# Side-chain changes in a nanobody against nucleoid-associated protein A9Q86_08975

The target is nucleoid-associated protein A9Q86_08975 from Flavobacteriales, or possibly one domain of it.

Target sequence: MFGDMMGMMGKLKETQKKVEATKERLHNVLIDMNSHDEKVKVTITANRTLKSITIDDELLQDKDMLEDYLILTINKAIARATTVHETEVSAVAKEGMPNIPGMDMFK

Starting nanobody, numbered sequentially rather than by an antibody scheme: QVQLVESGGGLVQAGGSLRLSCAASGRTFSYLSMAWFRQAPGKEREFVAAVSSRGSTNYADSVKGRFTISRDNAKNTVFLQMNSLKPEDTAVYYCAASLFSDDGVDVDDYDYWGQGTQVTVSS

The predicted pose of the binder on its target:
């Protein structure tokens, strides 16, 4: 009983280290989101930091159109990055500590 | 950002015709791929027709020759002309849009959806 508790605490600590390492690695995981006509291209990290935006010169002729393209493309990039982040962190947490209540605290 | 509102649904006898409209908000309409999907009770949402940003069209086999999709970029509107209607065409019809796929036939290819309009075809 006491040894089982100490073993569980050790696994919890090791899993927490893996989760934190995963979150740090996700800064370098890049996600590209492009409009279908490639007039706007966005690169974002899985931690939701924008890295680059590329804009076709044609859009520079219509400010309102450009703003709409940017909003649509950036918001989709953010949604994809959020999904990747949650999937990667959750998978690492579950791999090390299945059936442990409060697993979402590793978010 | 992109809001879609369908209209033109209703009750029609088999063999009849109906024209659906979908009004879109926003300034990107001419660059969006637009589509119609439908969902009958107890069934999955299924592809009906699409019109790309460049005007090319695609149809589900079950509606080819009977339905015509079109778009009017000046009015930010997409249409579905439905002829030779059958009872199996009875469904809620949904307008959908995407900036990220121009030839999609799957639900997951579309990011923006209307609330739907009911079409009922009686025998």
């Amino acid at each position: 009983m006491f040894g089982d508790m100490m073993g569980m605490m050790g696994k919890l600590k090791e899993t927490q280290k893996k989760v934190e390492a995963t979150k740090e690695r996700l800064h370098n995981v890049l996600i590209d989101m492009n409009s279908h006509d490639e007039k706007v291209k966005v690169t974002i990290t899985a931690n939701r930091t924008l890295k680059s935006i590329t804009i076709d010169d044609e859009l520079l002729q219509d400010k309102d159109m450009l703003e709409d393209y940017l909003i649509l493309t950036i918001n989709k990039a953010i949604a994809r990055a959020t999904t990747v982040h949650e999937t990667e962190v959750s998978a690492v947490a579950k791999e090390g500590m299945p059936n442990i209540p409060g697993m979402d605290m590793f978010k | 950002q992109v809001q879609l509102v369908e209209s033109g649904g209703g009750l029609v006898q088999a063999g009849g015709s109906l024209r659906l409209s979908c009004a879109a908000s926003g300034r990107t309409f001419s660059y969006l791929s637009m589509a119609w999907f439908r969902q009958a009770p107890g069934k999955e949402r299924e592809f009906v027709a699409a019109v790309s940003s460049r005007g090319s069209t695609n149809y589900a086999d079950s509606v080819k020759g009977r339905f015509t999709i079109s778009r009017d970029n000046a009015k930010n509107t997409v249409f579905l002309q439905m002829n030779s209607l059958k009872p199996e065409d009875t469904a809620v019809y949904y307008c959908a849009a995407s900036l990220f796929s121009d030839d999609g036939v799957d639900v997951d290819d579309y990011d923006y959806w209307g609330q739907g309009t009911q079409v009922t075809v009686s025998s």

All structures and binding effects described here are computed predictions, and none is an experimental measurement.

Mutant 1. Carrying R27I and S101K, the binder is predicted to interact with the target far more weakly than the starting design, which serves as the first template. In the template, R27 of CDR1 forms a salt bridge with target D64, while S101 of CDR3 only grazes target H36. The mutant cannot be placed on the target with confidence. Isoleucine cannot pair with a carboxylate, and lysine adds length and charge near H36, so either change could be responsible. Neither is kept.

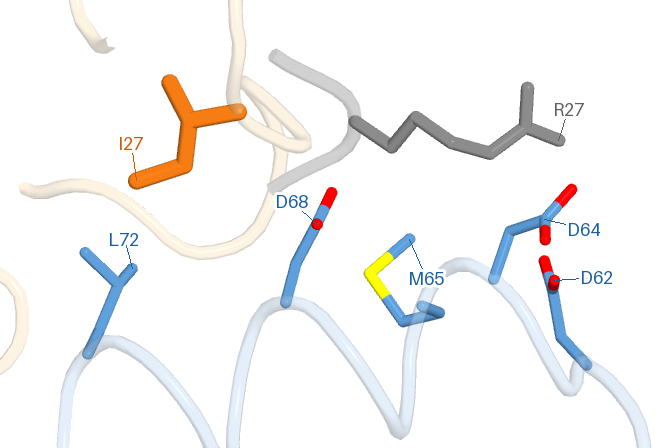
R27I near target D62, D64, M65 and D68, with the mutant laid onto the template's pose and the old side chain in gray, the new one in orange and target residues in blue. In every panel, a dashed line is a polar contact in that particular model; the text goes by what most predictions agree on, which may be fewer bonds.

Mutant 2. Against the target, the F100N variant is predicted to perform far worse than the template. The ring of F100, in CDR3, lies between target M33, N34 and S35 on one side and the helical residues L72, T73 and K76 on the other. With asparagine there, no reliable complex emerges. A small polar amide probably cannot fill this space or bury the nonpolar surface that the ring covers. F100 stays.

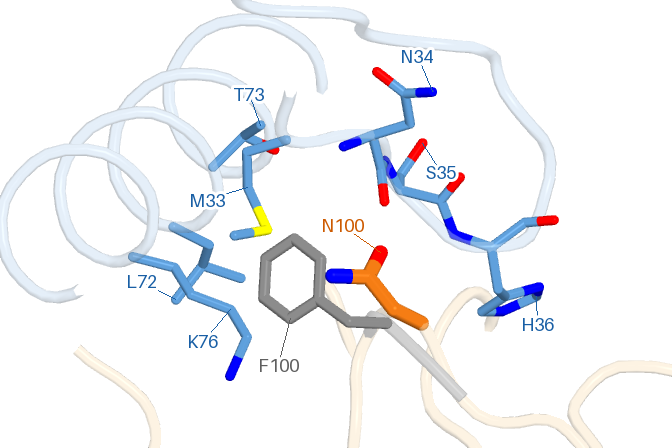
F100N among target M33, N34, S35, L72, T73 and K76, with the mutant laid onto the template's pose.

Mutant 3. After T28I, the binder is modelled to bind more tightly. T28 of CDR1 rests against target M65, D68, Y69 and L72, a mostly nonpolar helical surface. Isoleucine keeps the contacts with M65, D68 and Y69, though not with L72 in this model. It retains threonine's branched shape while replacing the hydroxyl with hydrocarbon, which plausibly suits methionine and a tyrosine ring better. Next door, binder R27 stops packing against target D64 and gains a salt bridge with D62 and a contact with M65, which may also help. This mutant becomes the template.

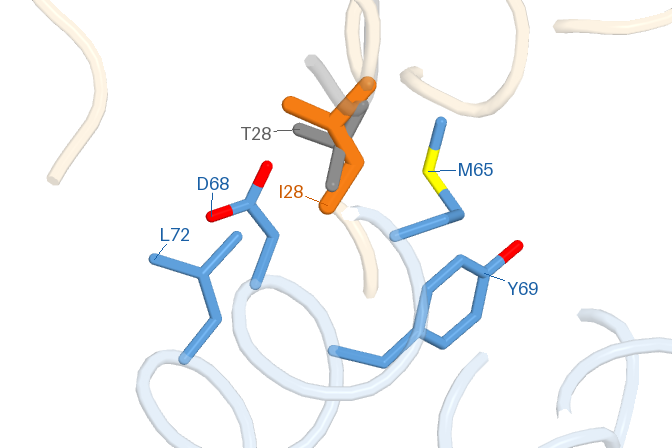
T28I beside target M65, D68, Y69 and L72.

Mutant 4. D111Y is expected to weaken binding greatly. D111 of CDR3 lies against target K76 and forms a salt bridge with it, whereas the tyrosine mutant has no dependable bound position. The likely cost is the loss of the charge pair, perhaps compounded by the bulk of the ring. The template keeps D111.

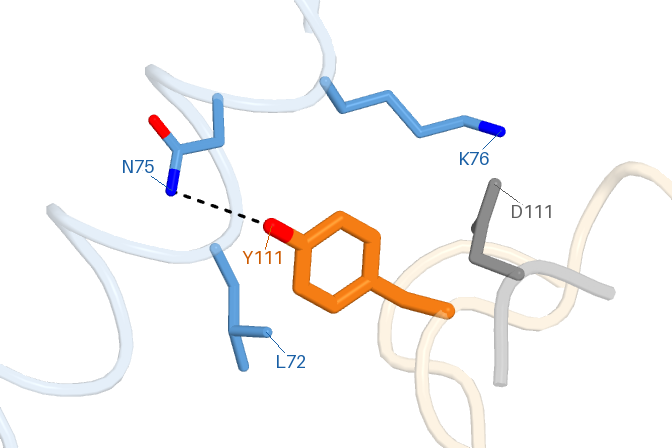
D111Y near target L72, N75 and K76.

Mutant 5. With S53R, the predicted interaction is far weaker than that of the template. S53 of CDR2 makes only glancing contact with target H36, and the arginine mutant yields no trustworthy complex. So slight a contact does not explain so large a loss, although there may be little room for a long side chain here. The change is dropped.

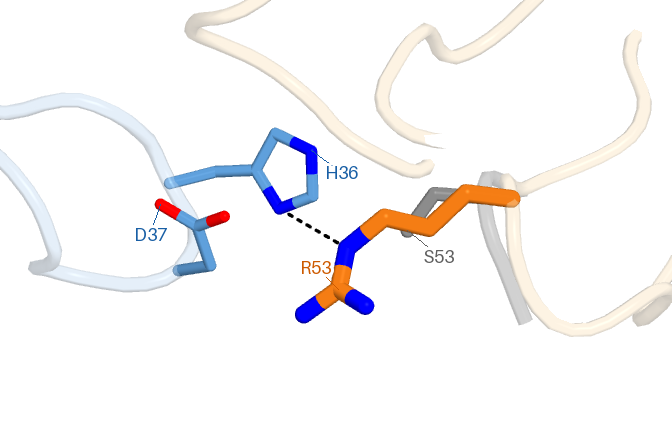
S53R near target H36 and D37.

Mutant 6. The L99D variant is predicted to perform far worse than the template. L99 of CDR3 sets its side chain against target S35, Y69 and L72, and its backbone forms a hydrogen bond with the backbone of target H36. With aspartate, the binding arrangement becomes uncertain. A carboxylate beside Y69 and L72 would give up water with no positive partner in return, which probably makes it a poor substitute for leucine. L99 is retained.

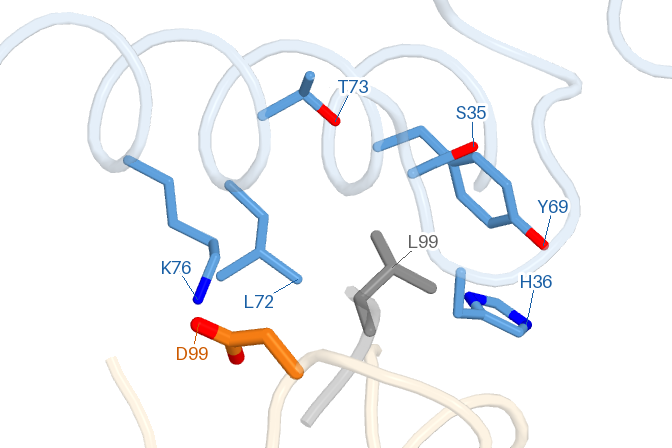
L99D among target S35, H36, Y69 and L72.

Mutant 7. After G26R, the binder likely binds more tightly, according to the prediction. G26 of CDR1 has no side chain and no persistent contact with the target. Arginine reaches target D68 and forms a salt bridge, with no contacts lost elsewhere. Its long, positively charged side chain appears well suited to this acidic part of the helix. The mutant becomes the template, now carrying G26R and T28I.

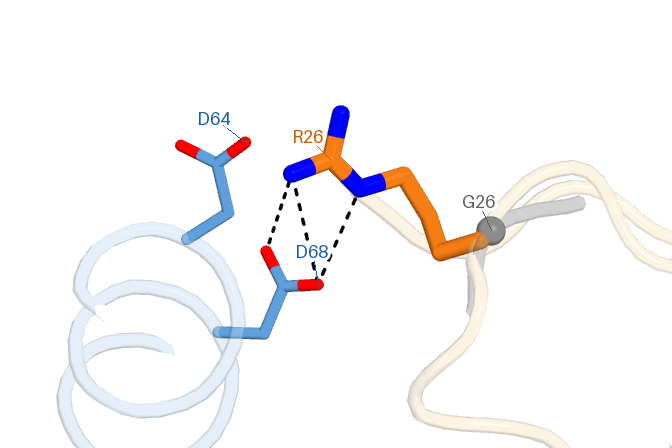
G26R near target D64 and D68.

Mutant 8. Y31H and D103G together are expected to improve binding. Y31 of CDR1 lies against target M65 and Y69 and makes a backbone hydrogen bond to target H36. Histidine preserves these interactions and adds a hydrogen bond to Y69, as its smaller, nitrogen-containing ring is equipped to do. Position 103 in CDR3 has no lasting target contact as either aspartate or glycine, but losing a charge and gaining flexibility could affect the loop. The new hydrogen bond is a possible explanation, yet neither change is tested alone, so neither can take the credit. Both enter the template.

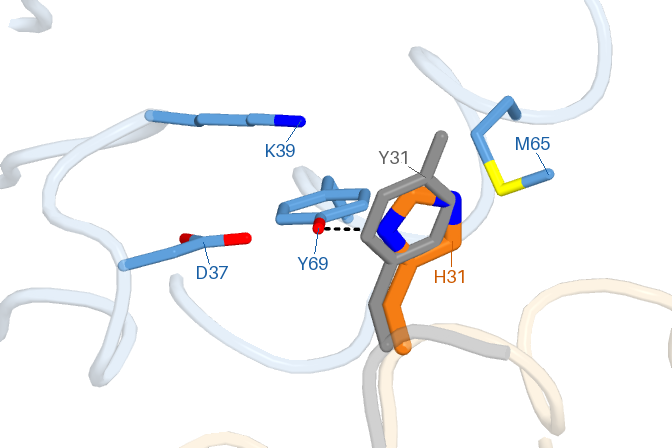
Y31H near target D37, K39, M65 and Y69.

Mutant 9. Carrying I28L, the binder forms a predicted interaction that roughly matches that of the template. In the current template, I28 touches target M65, D68, Y69 and L72, and leucine touches the same residues. The two side chains share their size and nonpolar character, so this surface seems to care more about those properties than about the position of the branch. The template keeps I28.

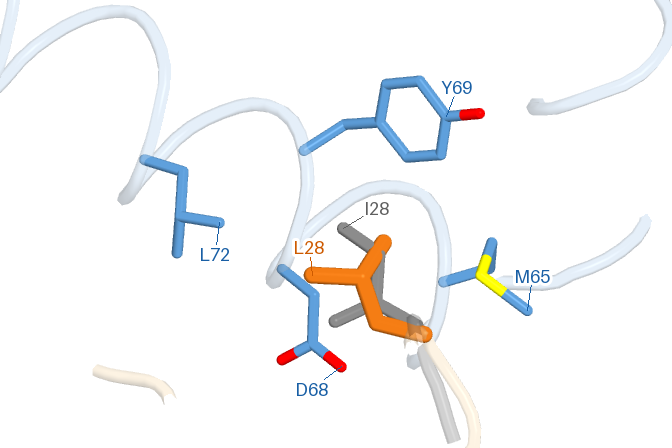
I28L beside target M65, D68, Y69 and L72.

Mutant 10. Against the target, the L99Y variant is computed to perform far worse than the template. Tyrosine keeps leucine's contacts with target S35, Y69 and L72 and the backbone bond to H36. It also reaches T73, forming hydrogen bonds with that residue and with the backbone of Y69. However, binder F100 loses contact with target S35 and L72, and binder D111 no longer lies against K76. The larger ring seems to win its new bonds by disturbing the rest of CDR3. Together with L99D, this suggests that the site needs both the nonpolar character and the modest size of leucine, which stays.

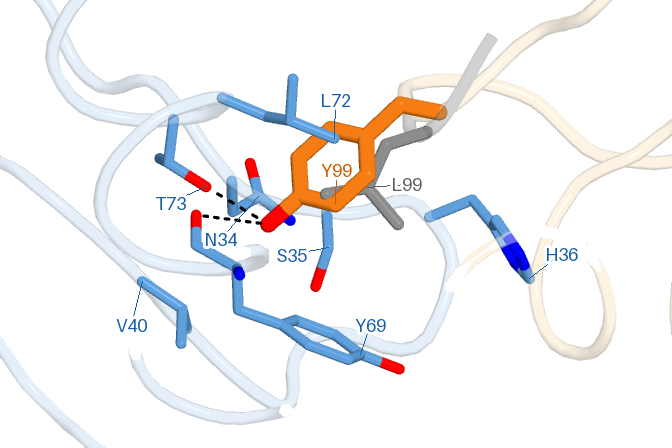
L99Y among target S35, H36, Y69, L72 and T73.

Mutant 11. After S53L, the binder is predicted to bind more loosely. Where serine only brushes target H36, leucine makes full contact with it, so the contacts alone do not account for the loss. Since both leucine and arginine fare worse than serine, a small side chain appears preferable at this edge of the interface. S53 remains.

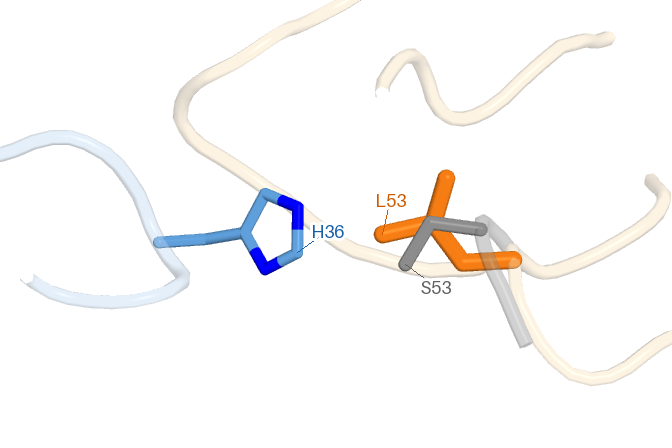
S53L beside target H36.

Mutant 12. R26H and D102Q together are expected to weaken binding sharply. Histidine at binder position 26 touches target D68 but, being shorter and mostly uncharged, does not reproduce arginine's salt bridge. In CDR3, glutamine keeps the contact that D102 makes with target H36 and adds a hydrogen bond to it. Binder R27 also rearranges, leaving target D62 and M65 to lie against D64, form a hydrogen bond with its backbone and pair with D68. The new interactions apparently do not offset what is lost, though the two changes cannot be judged separately. Both are discarded.

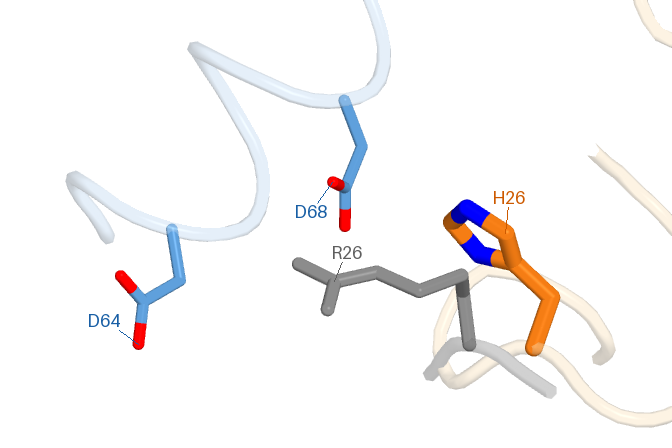
R26H near target D64 and D68.

Mutant 13. With R26Y, the modelled interaction is far weaker than that of the template. Tyrosine lies against target D68 and forms a hydrogen bond with it in place of the salt bridge, while binder R27 trades contact with target M65 for contact with D64. This single change suggests that a neutral hydrogen bond donor is a poor replacement for a positive charge opposite D68. R26 is retained.

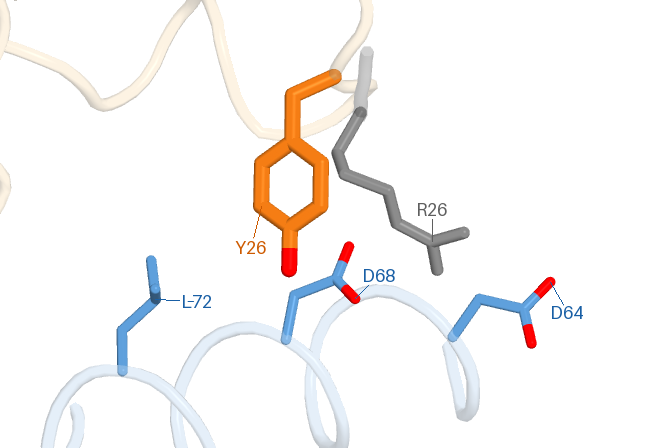
R26Y near target D64, D68 and L72.

Mutant 14. The L32I variant is predicted to perform far worse than the template. L32 of CDR1 makes marginal contact with target L72, and isoleucine makes no consistent target contact at all. Elsewhere, binder R26 gains some packing against target D68. These small differences do not explain the outcome. One possibility is that branching close to the backbone disturbs the shape of CDR1 or its fit against the rest of the nanobody. The template keeps L32.

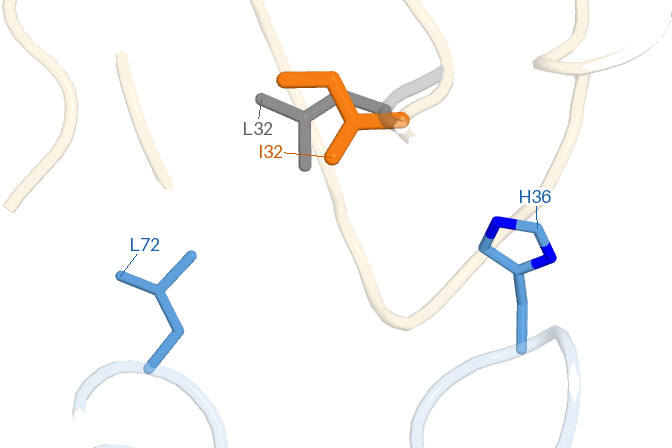
L32I near target H36 and L72.

Mutant 15. After D102H and D111Q, the binder is predicted to bind far more loosely. In the template, D102 touches target H36 and D111 pairs with target K76, but the mutant cannot be positioned reliably. Both changes remove a negative charge from CDR3. Losing the K76 salt bridge would fit the result for D111Y, although histidine at 102 may also contribute. Neither change is kept.

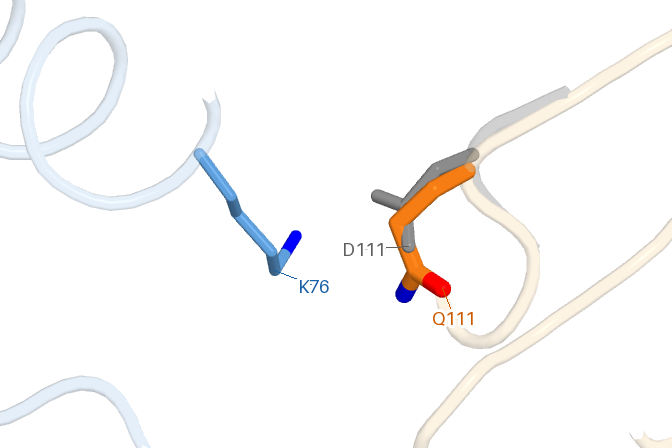
D111Q near target K76, with the mutant laid onto the template's pose.

Mutant 16. R26V is expected to weaken binding. The short, nonpolar valine makes no sustained contact with the target, and the salt bridge from position 26 to target D68 disappears. Binder R27 leaves target D62 and M65, settles against D64 and forms salt bridges with both D64 and D68. This may partly compensate, which could explain why the loss is smaller than with R26Y. R26 stays.

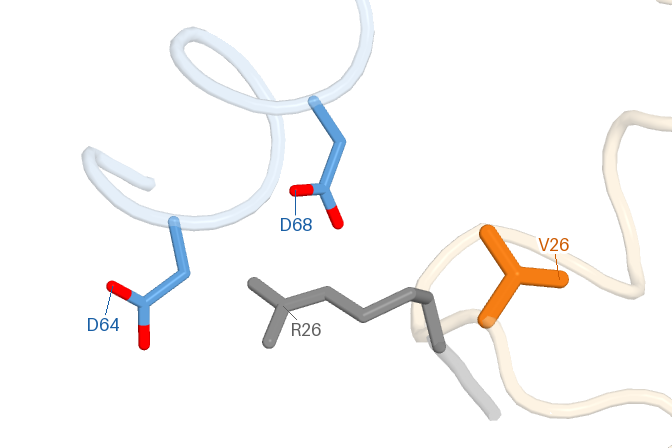
R26V near target D64 and D68.

The best design overall is mutant 8, which carries G26R, T28I, Y31H and D103G. It is predicted to bind far better than the starting nanobody, and its interface is modelled with confidence.

Final sequence: QVQLVESGGGLVQAGGSLRLSCAASRRIFSHLSMAWFRQAPGKEREFVAAVSSRGSTNYADSVKGRFTISRDNAKNTVFLQMNSLKPEDTAVYYCAASLFSDGGVDVDDYDYWGQGTQVTVSS

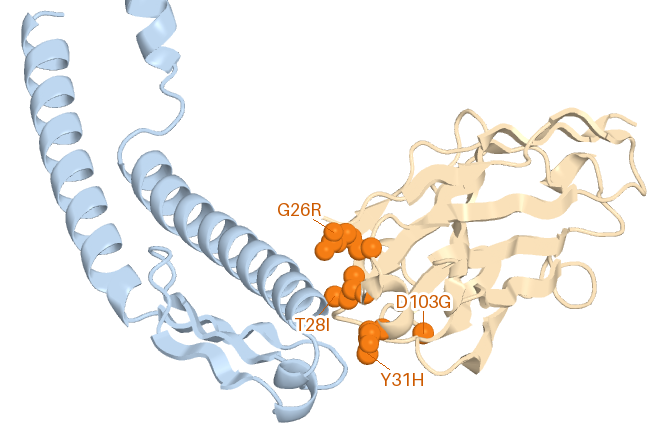
The whole final complex, with the target in pale blue, the binder in pale orange and the side chains that differ from the start as orange spheres.

The predictions favor a binder that covers the target's nonpolar helical surface and pairs with the charges at either end. In the center, they favor leucine at binder position 99 against target Y69 and L72, with its backbone bonded to H36, and phenylalanine at 100 between target M33 to S35 and L72, T73 and K76. Position 28 suits a medium-sized aliphatic side chain, either isoleucine or leucine, against target M65 and Y69. Histidine at 31 fits the same area and forms a hydrogen bond with Y69, although its benefit is seen only together with G103.

At the acidic end, the models prefer arginine at binder position 26 opposite target D68, and the final design retains R27, which pairs with target D62. At the other end they prefer aspartate at 111 opposite target K76. Binder D102 is also retained beside target H36, though it is never changed alone.

The predictions disfavor replacing these salt bridges with neutral side chains, putting a small polar residue at 100 or a charged or bulky one at 99, enlarging S53, and exchanging L32 for isoleucine. They also warn against counting on an extra hydrogen bond or contact when it comes at the expense of a charge pair or the fit of neighboring residues.